# A minibinder against a Frankia methyltransferase

A tryptophan, flanked by a tyrosine and a leucine on the same strand, marks one side of the site examined on a class I SAM-dependent methyltransferase from Frankia. Structures and binding outcomes were all computed, with no affinity measurements behind them.

Target, possibly a single domain: PRHGRLTIVGKTGSLPRLAGWFEDWPLPREPFDVVLAATAFHWIDPAVRVEKAAAALCPGGALATVATNHIAGGTERFFVEVQNCYERFDPTTPSNLRLRTADEIAEDDEDDEEIIRSGRFDEAVFLRYEWELSCTGAEYLDVLRTYSGHRALEPAARRGLLRCIADLIERDYRGSITKRYLTELRVARRRK

Starting 63-residue binder: GEIVVTVDTNGYKEENLIEVISKIAQKVEEKLIEHEQKGKKVPNIVILLPLKMPKRLIIKIPV

Folding the sequences together gives this model.
Amino acid sequence: PRHGRLTIVGKTGSLPRLAGWFEDWPLPREPFDVVLAATAFHWIDPAVRVEKAAAALCPGGALATVATNHIAGGTERFFVEVQNCYERFDPTTPSNLRLRTADEIAEDDEDDEEIIRSGRFDEAVFLRYEWELSCTGAEYLDVLRTYSGHRALEPAARRGLLRCIADLIERDYRGSITKRYLTELRVARRRK
Amino acid sequence: GEIVVTVDTNGYKEENLIEVISKIAQKVEEKLIEHEQKGKKVPNIVILLPLKMPKRLIIKIPV
């Protein structure tokens, strides 16, 4: 992941794409109804992120953070079986890791302490939805090629791992697998 | 290139803001994940929505 680089987009007028830090972004004169951080809020400096979001919002506006996690479900047997490929080609990776369920992720503390401590927002509301996305073996491998853990493998091991995974999908899953996701949304309304 | 997200807000009103935000977030996440499934870099984004939202909101995310 590329830390600190944020794309800022708006729906009214032409807002330029900003390659930069949210912390340094100059607030425009007119406030917004919603600040929505998609996979971004974690990367913003915690010393400033909540206060700056509050400053960008009109009273009663909302700070929304959203994250999506791959979870147990979908073609679940594939995600269990694929560990055999990893064990074969990357022996340093523990074999005890499994996809978490949506409930397990929800049991991790929902963290709104920084929002509450700021004094700028009402208590957050948390919303969750699960959804699925099917992909071909080729699509799945394209994603895996972007992962830093895969990039760190010796080239021959990486090629062997990818072939092992592709063969599994083709042979036993008819060339397609389904991933299940949990999207979690935290919404906090700015106090007046 | 751009990722284009279109959301029907059904005439946003303040009392349904969380429902509207939920629709926007769901559509944005679906499009970002679909982009990632093509092996492409997914940006870290902050989306800023104005004081009045139209019935049809179009969000263009540069990639």

The binder's helix lay across target V66, W131 and L185, while its second strand ran between the target strands bearing T7 and L36. A script chose the mutations, making each candidate from the template, the best design up to that point.

## The helix and its surroundings

The E14D/E30D/M53Y candidate was built from the starting design and was predicted to be a much weaker binder. The pose changed. Loop residue 14 lost its salt bridge to target R189, helix residue 30 left target W131, and loop residue 53 left target V34. The shorter aspartates may have lacked reach, but no mutation was tested alone.

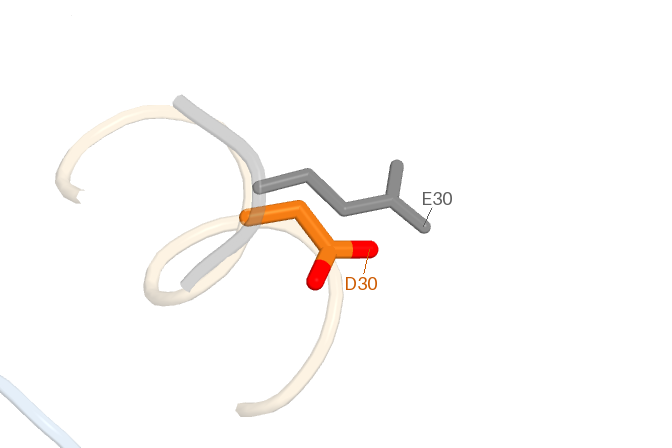
E30D, with the old binder laid onto the new pose and no target residue near enough to draw (close-ups show old side chains gray, new ones orange and target residues blue). Throughout, dashed lines are the polar contacts of just the one model drawn; some don't hold up in repeat predictions, and the text doesn't count them.

With the helix mutations E30D/I33L, modelled target engagement was reduced. D30 again missed target W131 and only grazed Y129. L33 kept isoleucine's contacts with target T68 and W131 but lost Y181. Poorer coverage of this aromatic patch was a plausible cause.

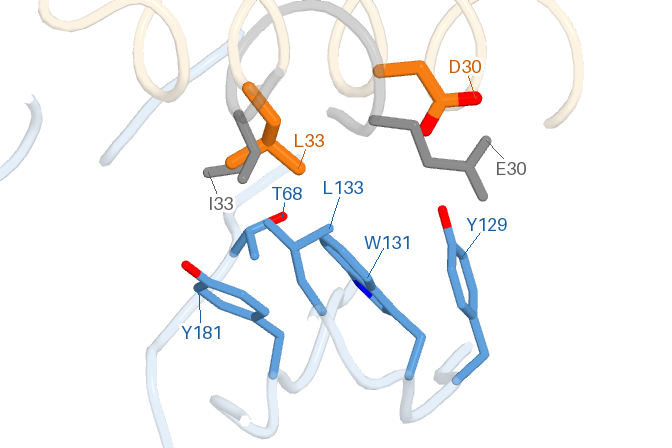
I33L and E30D near target T68, Y129, W131 and Y181.

Were the binder to take on E30A/L32I/K41N, the predicted result would be a large loss of binding. The pose shifted, and alanine at 30 offered no lasting contact with target W131. Helix residue 32 still just brushed target A38, and loop residue 41 stayed unengaged, pointing tentatively to the shortening at 30.

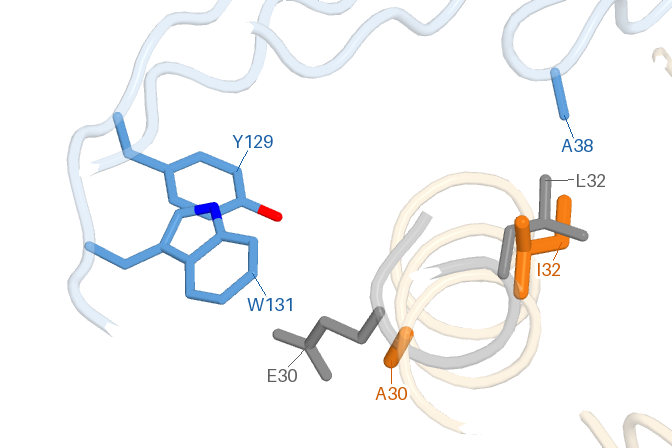
E30A and L32I near target A38, Y129 and W131.

## The central strand and neighboring segments

Binding was examined for K38I/G39D/I47V, and the computed result was a loss relative to the template. In a different pose, strand residue 47 gave up its backbone pairing and side-chain contact with target L36, bonding to V9 instead. Residues 38 and 39, at the helix end, moved away from target D142. A new salt bridge from D39 to target R189 apparently did not compensate.

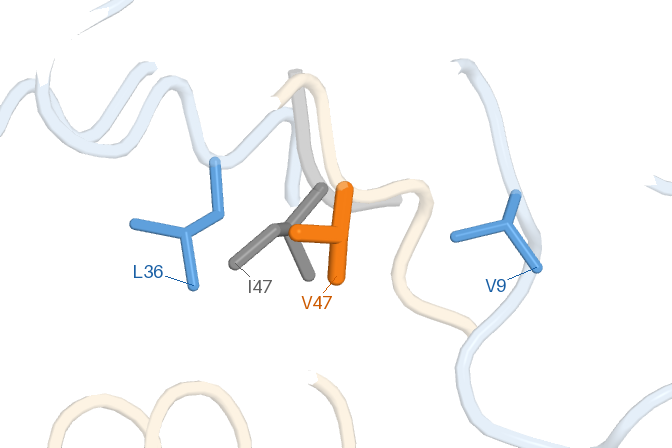
I47V with target V9 and L36.

The I18F/I61R/V63I candidate was predicted to bind much more weakly and could not be placed reliably. Helix residue I18 had only skimmed target V187 and its neighbors, I61 in the third strand had grazed target V9, and terminal V63 had no persistent partner. These marginal contacts did not explain the outcome.

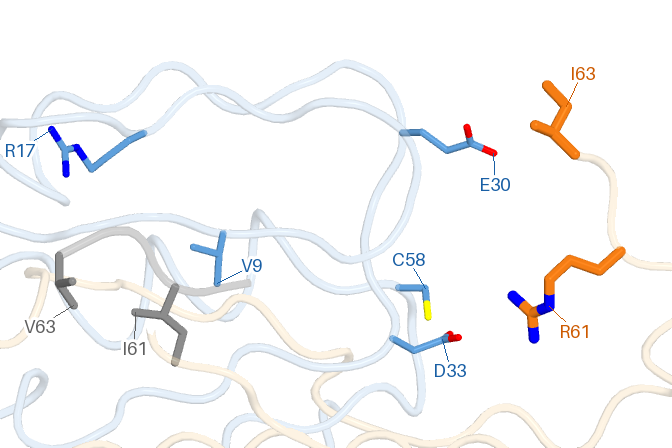
I61R and V63I laid onto the earlier pose, near target V9, R17 and D33.

Modelled engagement fell sharply with L49R/K52M, which also left the pose uncertain. Strand residue L49 had paired with the backbone of target D33 and V34 and rested against the V34 side chain, whereas loop residue K52 had been peripheral. Burying arginine's charge at a nonpolar contact was the likelier problem.

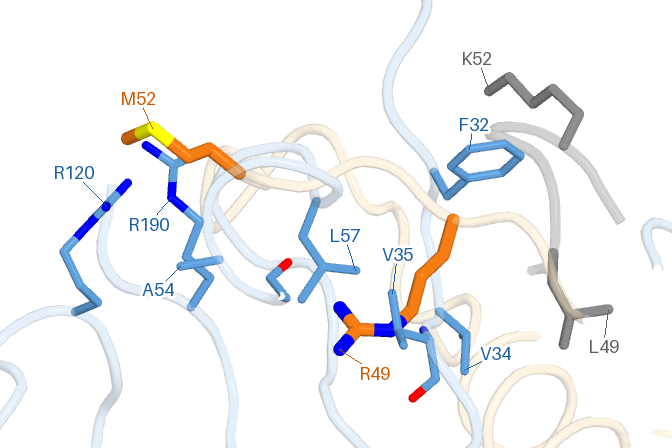
L49R and K52M laid onto the earlier pose, near target F32, V34 and V35.

Adopting E30R/N44H/M53D was predicted to improve binding, and this candidate became the template. R30 kept the contact with target W131, as suits a long side chain able to lie along an indole ring. Just before the strand, H44 moved its backbone bond from target T7 to R5 and nestled against T39, A40 and W43. D53 relinquished target V34, while binder S22 gained a hydrogen bond to target Y129. Credit could not be assigned to any one mutation.

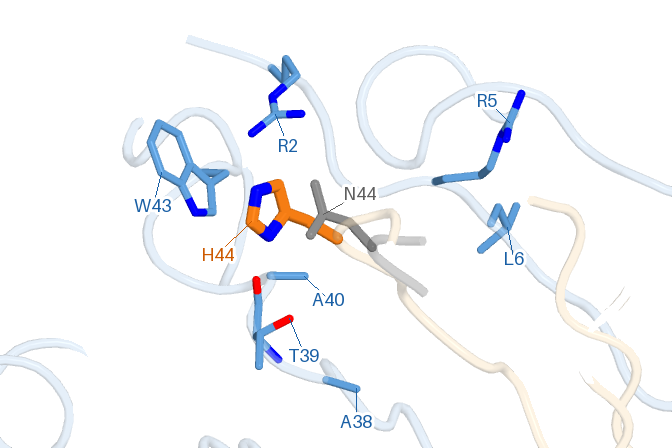
N44H with target R5, T39, A40 and W43.

For E29T/V46H/I47H, the computed result was a loss of binding. Helix residue E29 had touched target V66, A67 and T183 and hydrogen-bonded to T68; the shorter threonine merely touched T68. Both histidines preserved the strand's backbone pairing, though H46 traded target L6 for A37, A40 and I44. Lost reach at 29 or polar rings in nonpolar surroundings could have been responsible.

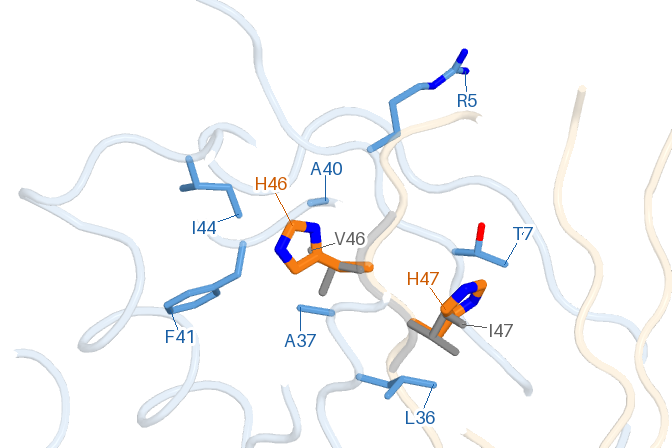
V46H and I47H with target T7, L36, A37 and A40.

## The helix face and strand packing

The I21P/E34F/I58F candidate was predicted to be far weaker than the template, with no dependable pose. I21 had sat against target V34, L185 and V187, E34 had touched target L133, and I58 in the third strand had been marginal. Proline lacks a backbone amide hydrogen and may have disrupted the helix at a hydrophobic anchor.

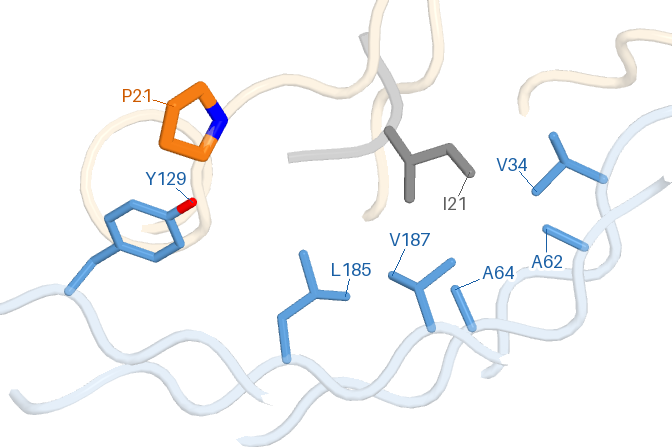
I21P laid onto the earlier pose, near target V34, L185 and V187.

Modelled engagement was reduced by I18L/A25L/K60E. In the helix, L18 retained target V187 and L25 retained target V66 and L185, but nearby binder E29 lost target A67 and T183. The bulkier residue at 25 may have displaced the helix. In the third strand, residue 60 also lost its contact with target L15.

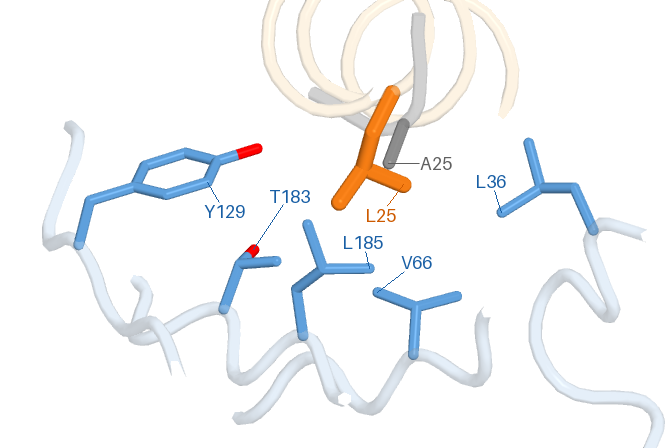
A25L with target L36, V66, T183 and L185.

Were the binder to take on E14L/I47L, essentially no change in binding would be expected, so the template was kept. L14 replaced the salt bridge to target R189 with a backbone hydrogen bond, suggesting that the charge pair was dispensable. L47 preserved the pairing and packing with target L36 and also reached V9, consistent with a site suited to a large aliphatic residue.

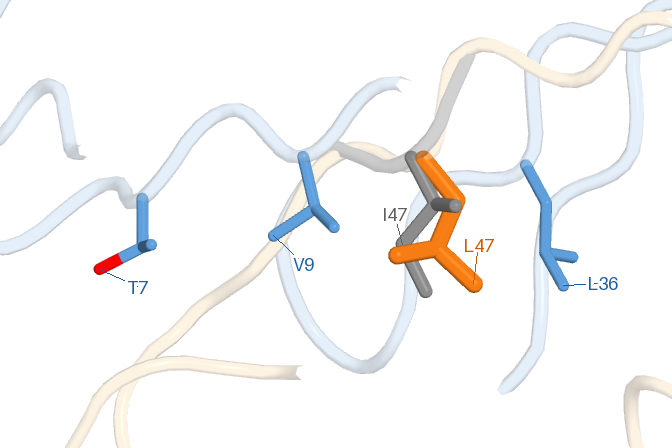
I47L with target T7, V9 and L36.

Binding was examined for L17E/E29I/K60Y, and the prediction was a large loss. The binder adopted another pose, with helix residue 17 moving from target R189 to L133, K179 and Y181. I29 met target L36 instead of the patch around V66 and T68, while Y60 stayed on target L15. Like threonine, isoleucine branches close to the backbone, which may have suited position 29 poorly.

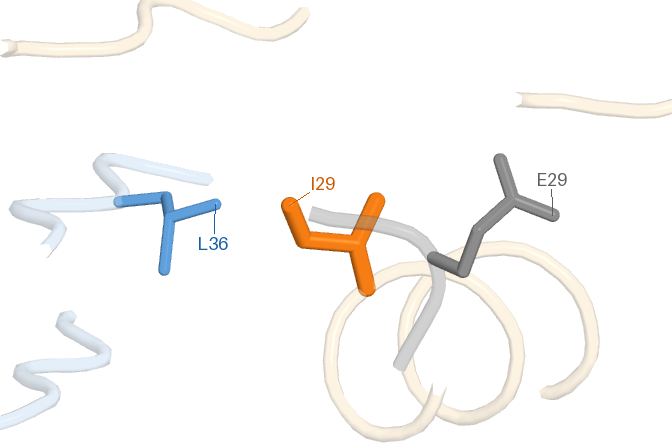
E29I near target L36, with the old binder laid onto the new pose.

The I33Q/L51F candidate was predicted to be neither stronger nor weaker and was not retained. Glutamine kept the contacts with target T68, W131 and Y181, suggesting that reach mattered more than strict hydrophobicity at 33. In the loop, F51 held its backbone bond to target D33 but lost V34, and binder K52 lost its contacts with that same aspartate.

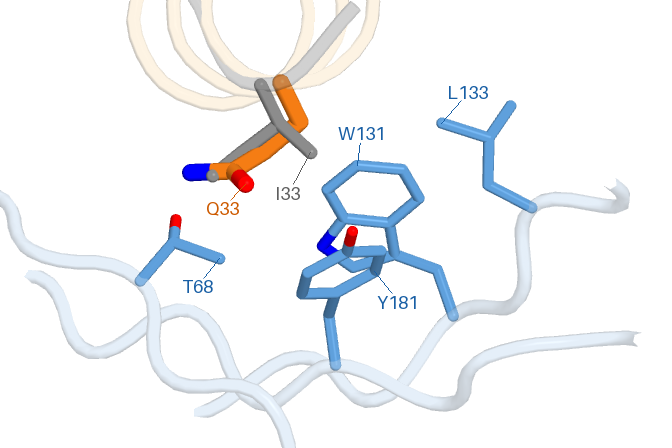
I33Q with target T68, W131 and Y181.

## The helix–strand junction and outer edge

Modelled engagement improved with E29M/I45P, which became the template. M29 gave up glutamate's hydrogen bonds to target T68 but lay against T39, V66 and T68; its flexible, unbranched chain plausibly fitted this largely nonpolar patch. At the start of the strand, P45 lost target R5 but kept its packing and backbone bond with A38, a bond proline can accept through its carbonyl. Binder H44 also gained a hydrogen bond to target T39. The mutations' separate contributions were unresolved.

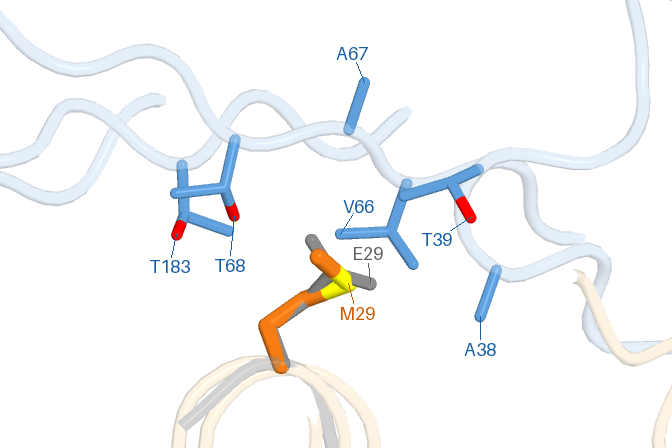
E29M with target T39, V66, A67 and T68.

Taking on E14D/L49K was predicted to cause a large loss of binding, and no reliable placement emerged. E14 had formed the salt bridge to target R189, and L49 had lain against target V9 and V34. Lysine echoed the earlier arginine in putting charge at a hydrophobic strand position, although a cost from D14 could not be excluded.

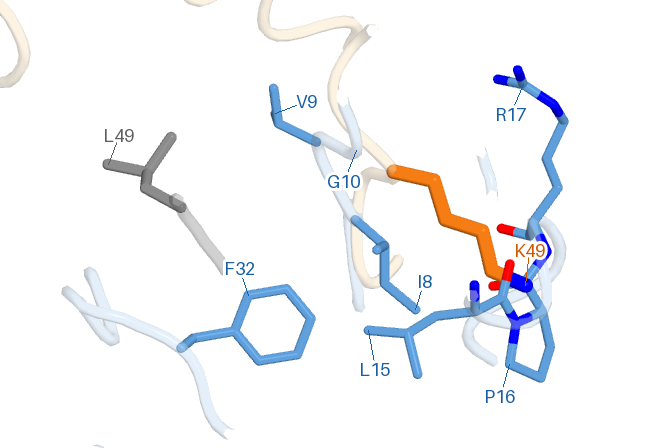
L49K laid onto the earlier pose, near target I8, V9 and F32.

For L17K/P50T/L57Y, the computed result was parity, and the template stood. Residue 17 exchanged packing against target R189 for a hydrogen bond to the target G60 backbone, at the price of lying near R189's like charge. Loop residue 50 lost target V9, and third-strand residue 57 lost its faint contact there. These edge positions appeared tolerant, though opposing effects may have cancelled.

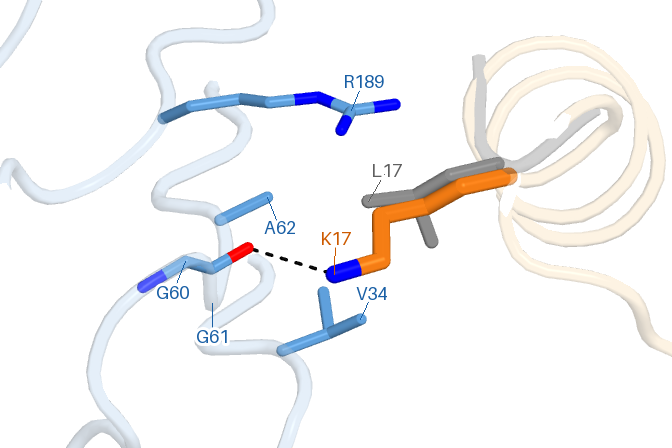
L17K with target V34, G60 and R189.

## The resulting interface

The best design carried E29M/E30R/N44H/I45P/M53D. It was predicted to bind far better than the starting design, with a confidently modelled interface.

Its sequence was: GEIVVTVDTNGYKEENLIEVISKIAQKVMRKLIEHEQKGKKVPHPVILLPLKDPKRLIIKIPV

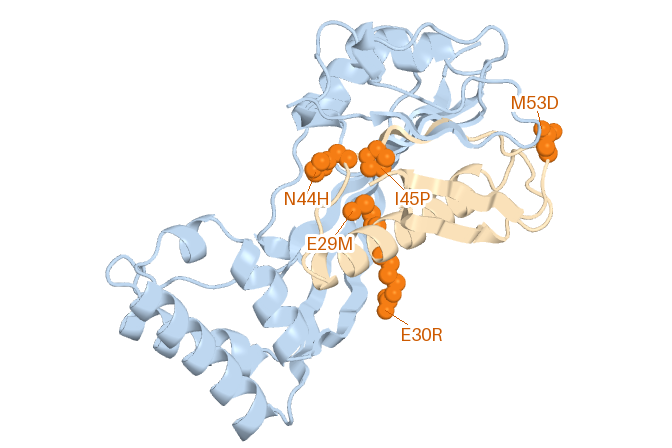
The final complex, with the target pale blue, the binder pale orange and side chains differing from the start as orange spheres.

Because mutations came in groups, the preferences below were inferred. The predictions favored a binder strand at 45–49 paired with the target backbone along R5–V9 and D33–A38. Its side chains were nonpolar: valine at 46, isoleucine or leucine at 47 against target L36, the unvaried L48 against target I8, W25 and F32, and leucine at 49 against target V9 and V34. Histidine and proline at 44 and 45 accompanied predicted gains beside target A38–A40.

On the helix, the predictions favored I21 on target V34, L185 and V187, a small residue at 25, and methionine at 29 over target V66 and T68. They also favored a long side chain such as arginine at 30 against target W131, and isoleucine or glutamine at 33 reaching target Y181. They disfavored positive charge at 49, proline at 21, short residues at 30, β-branched residues at 29, and histidines at 46 and 47, while the salt bridge to target R189 appeared optional.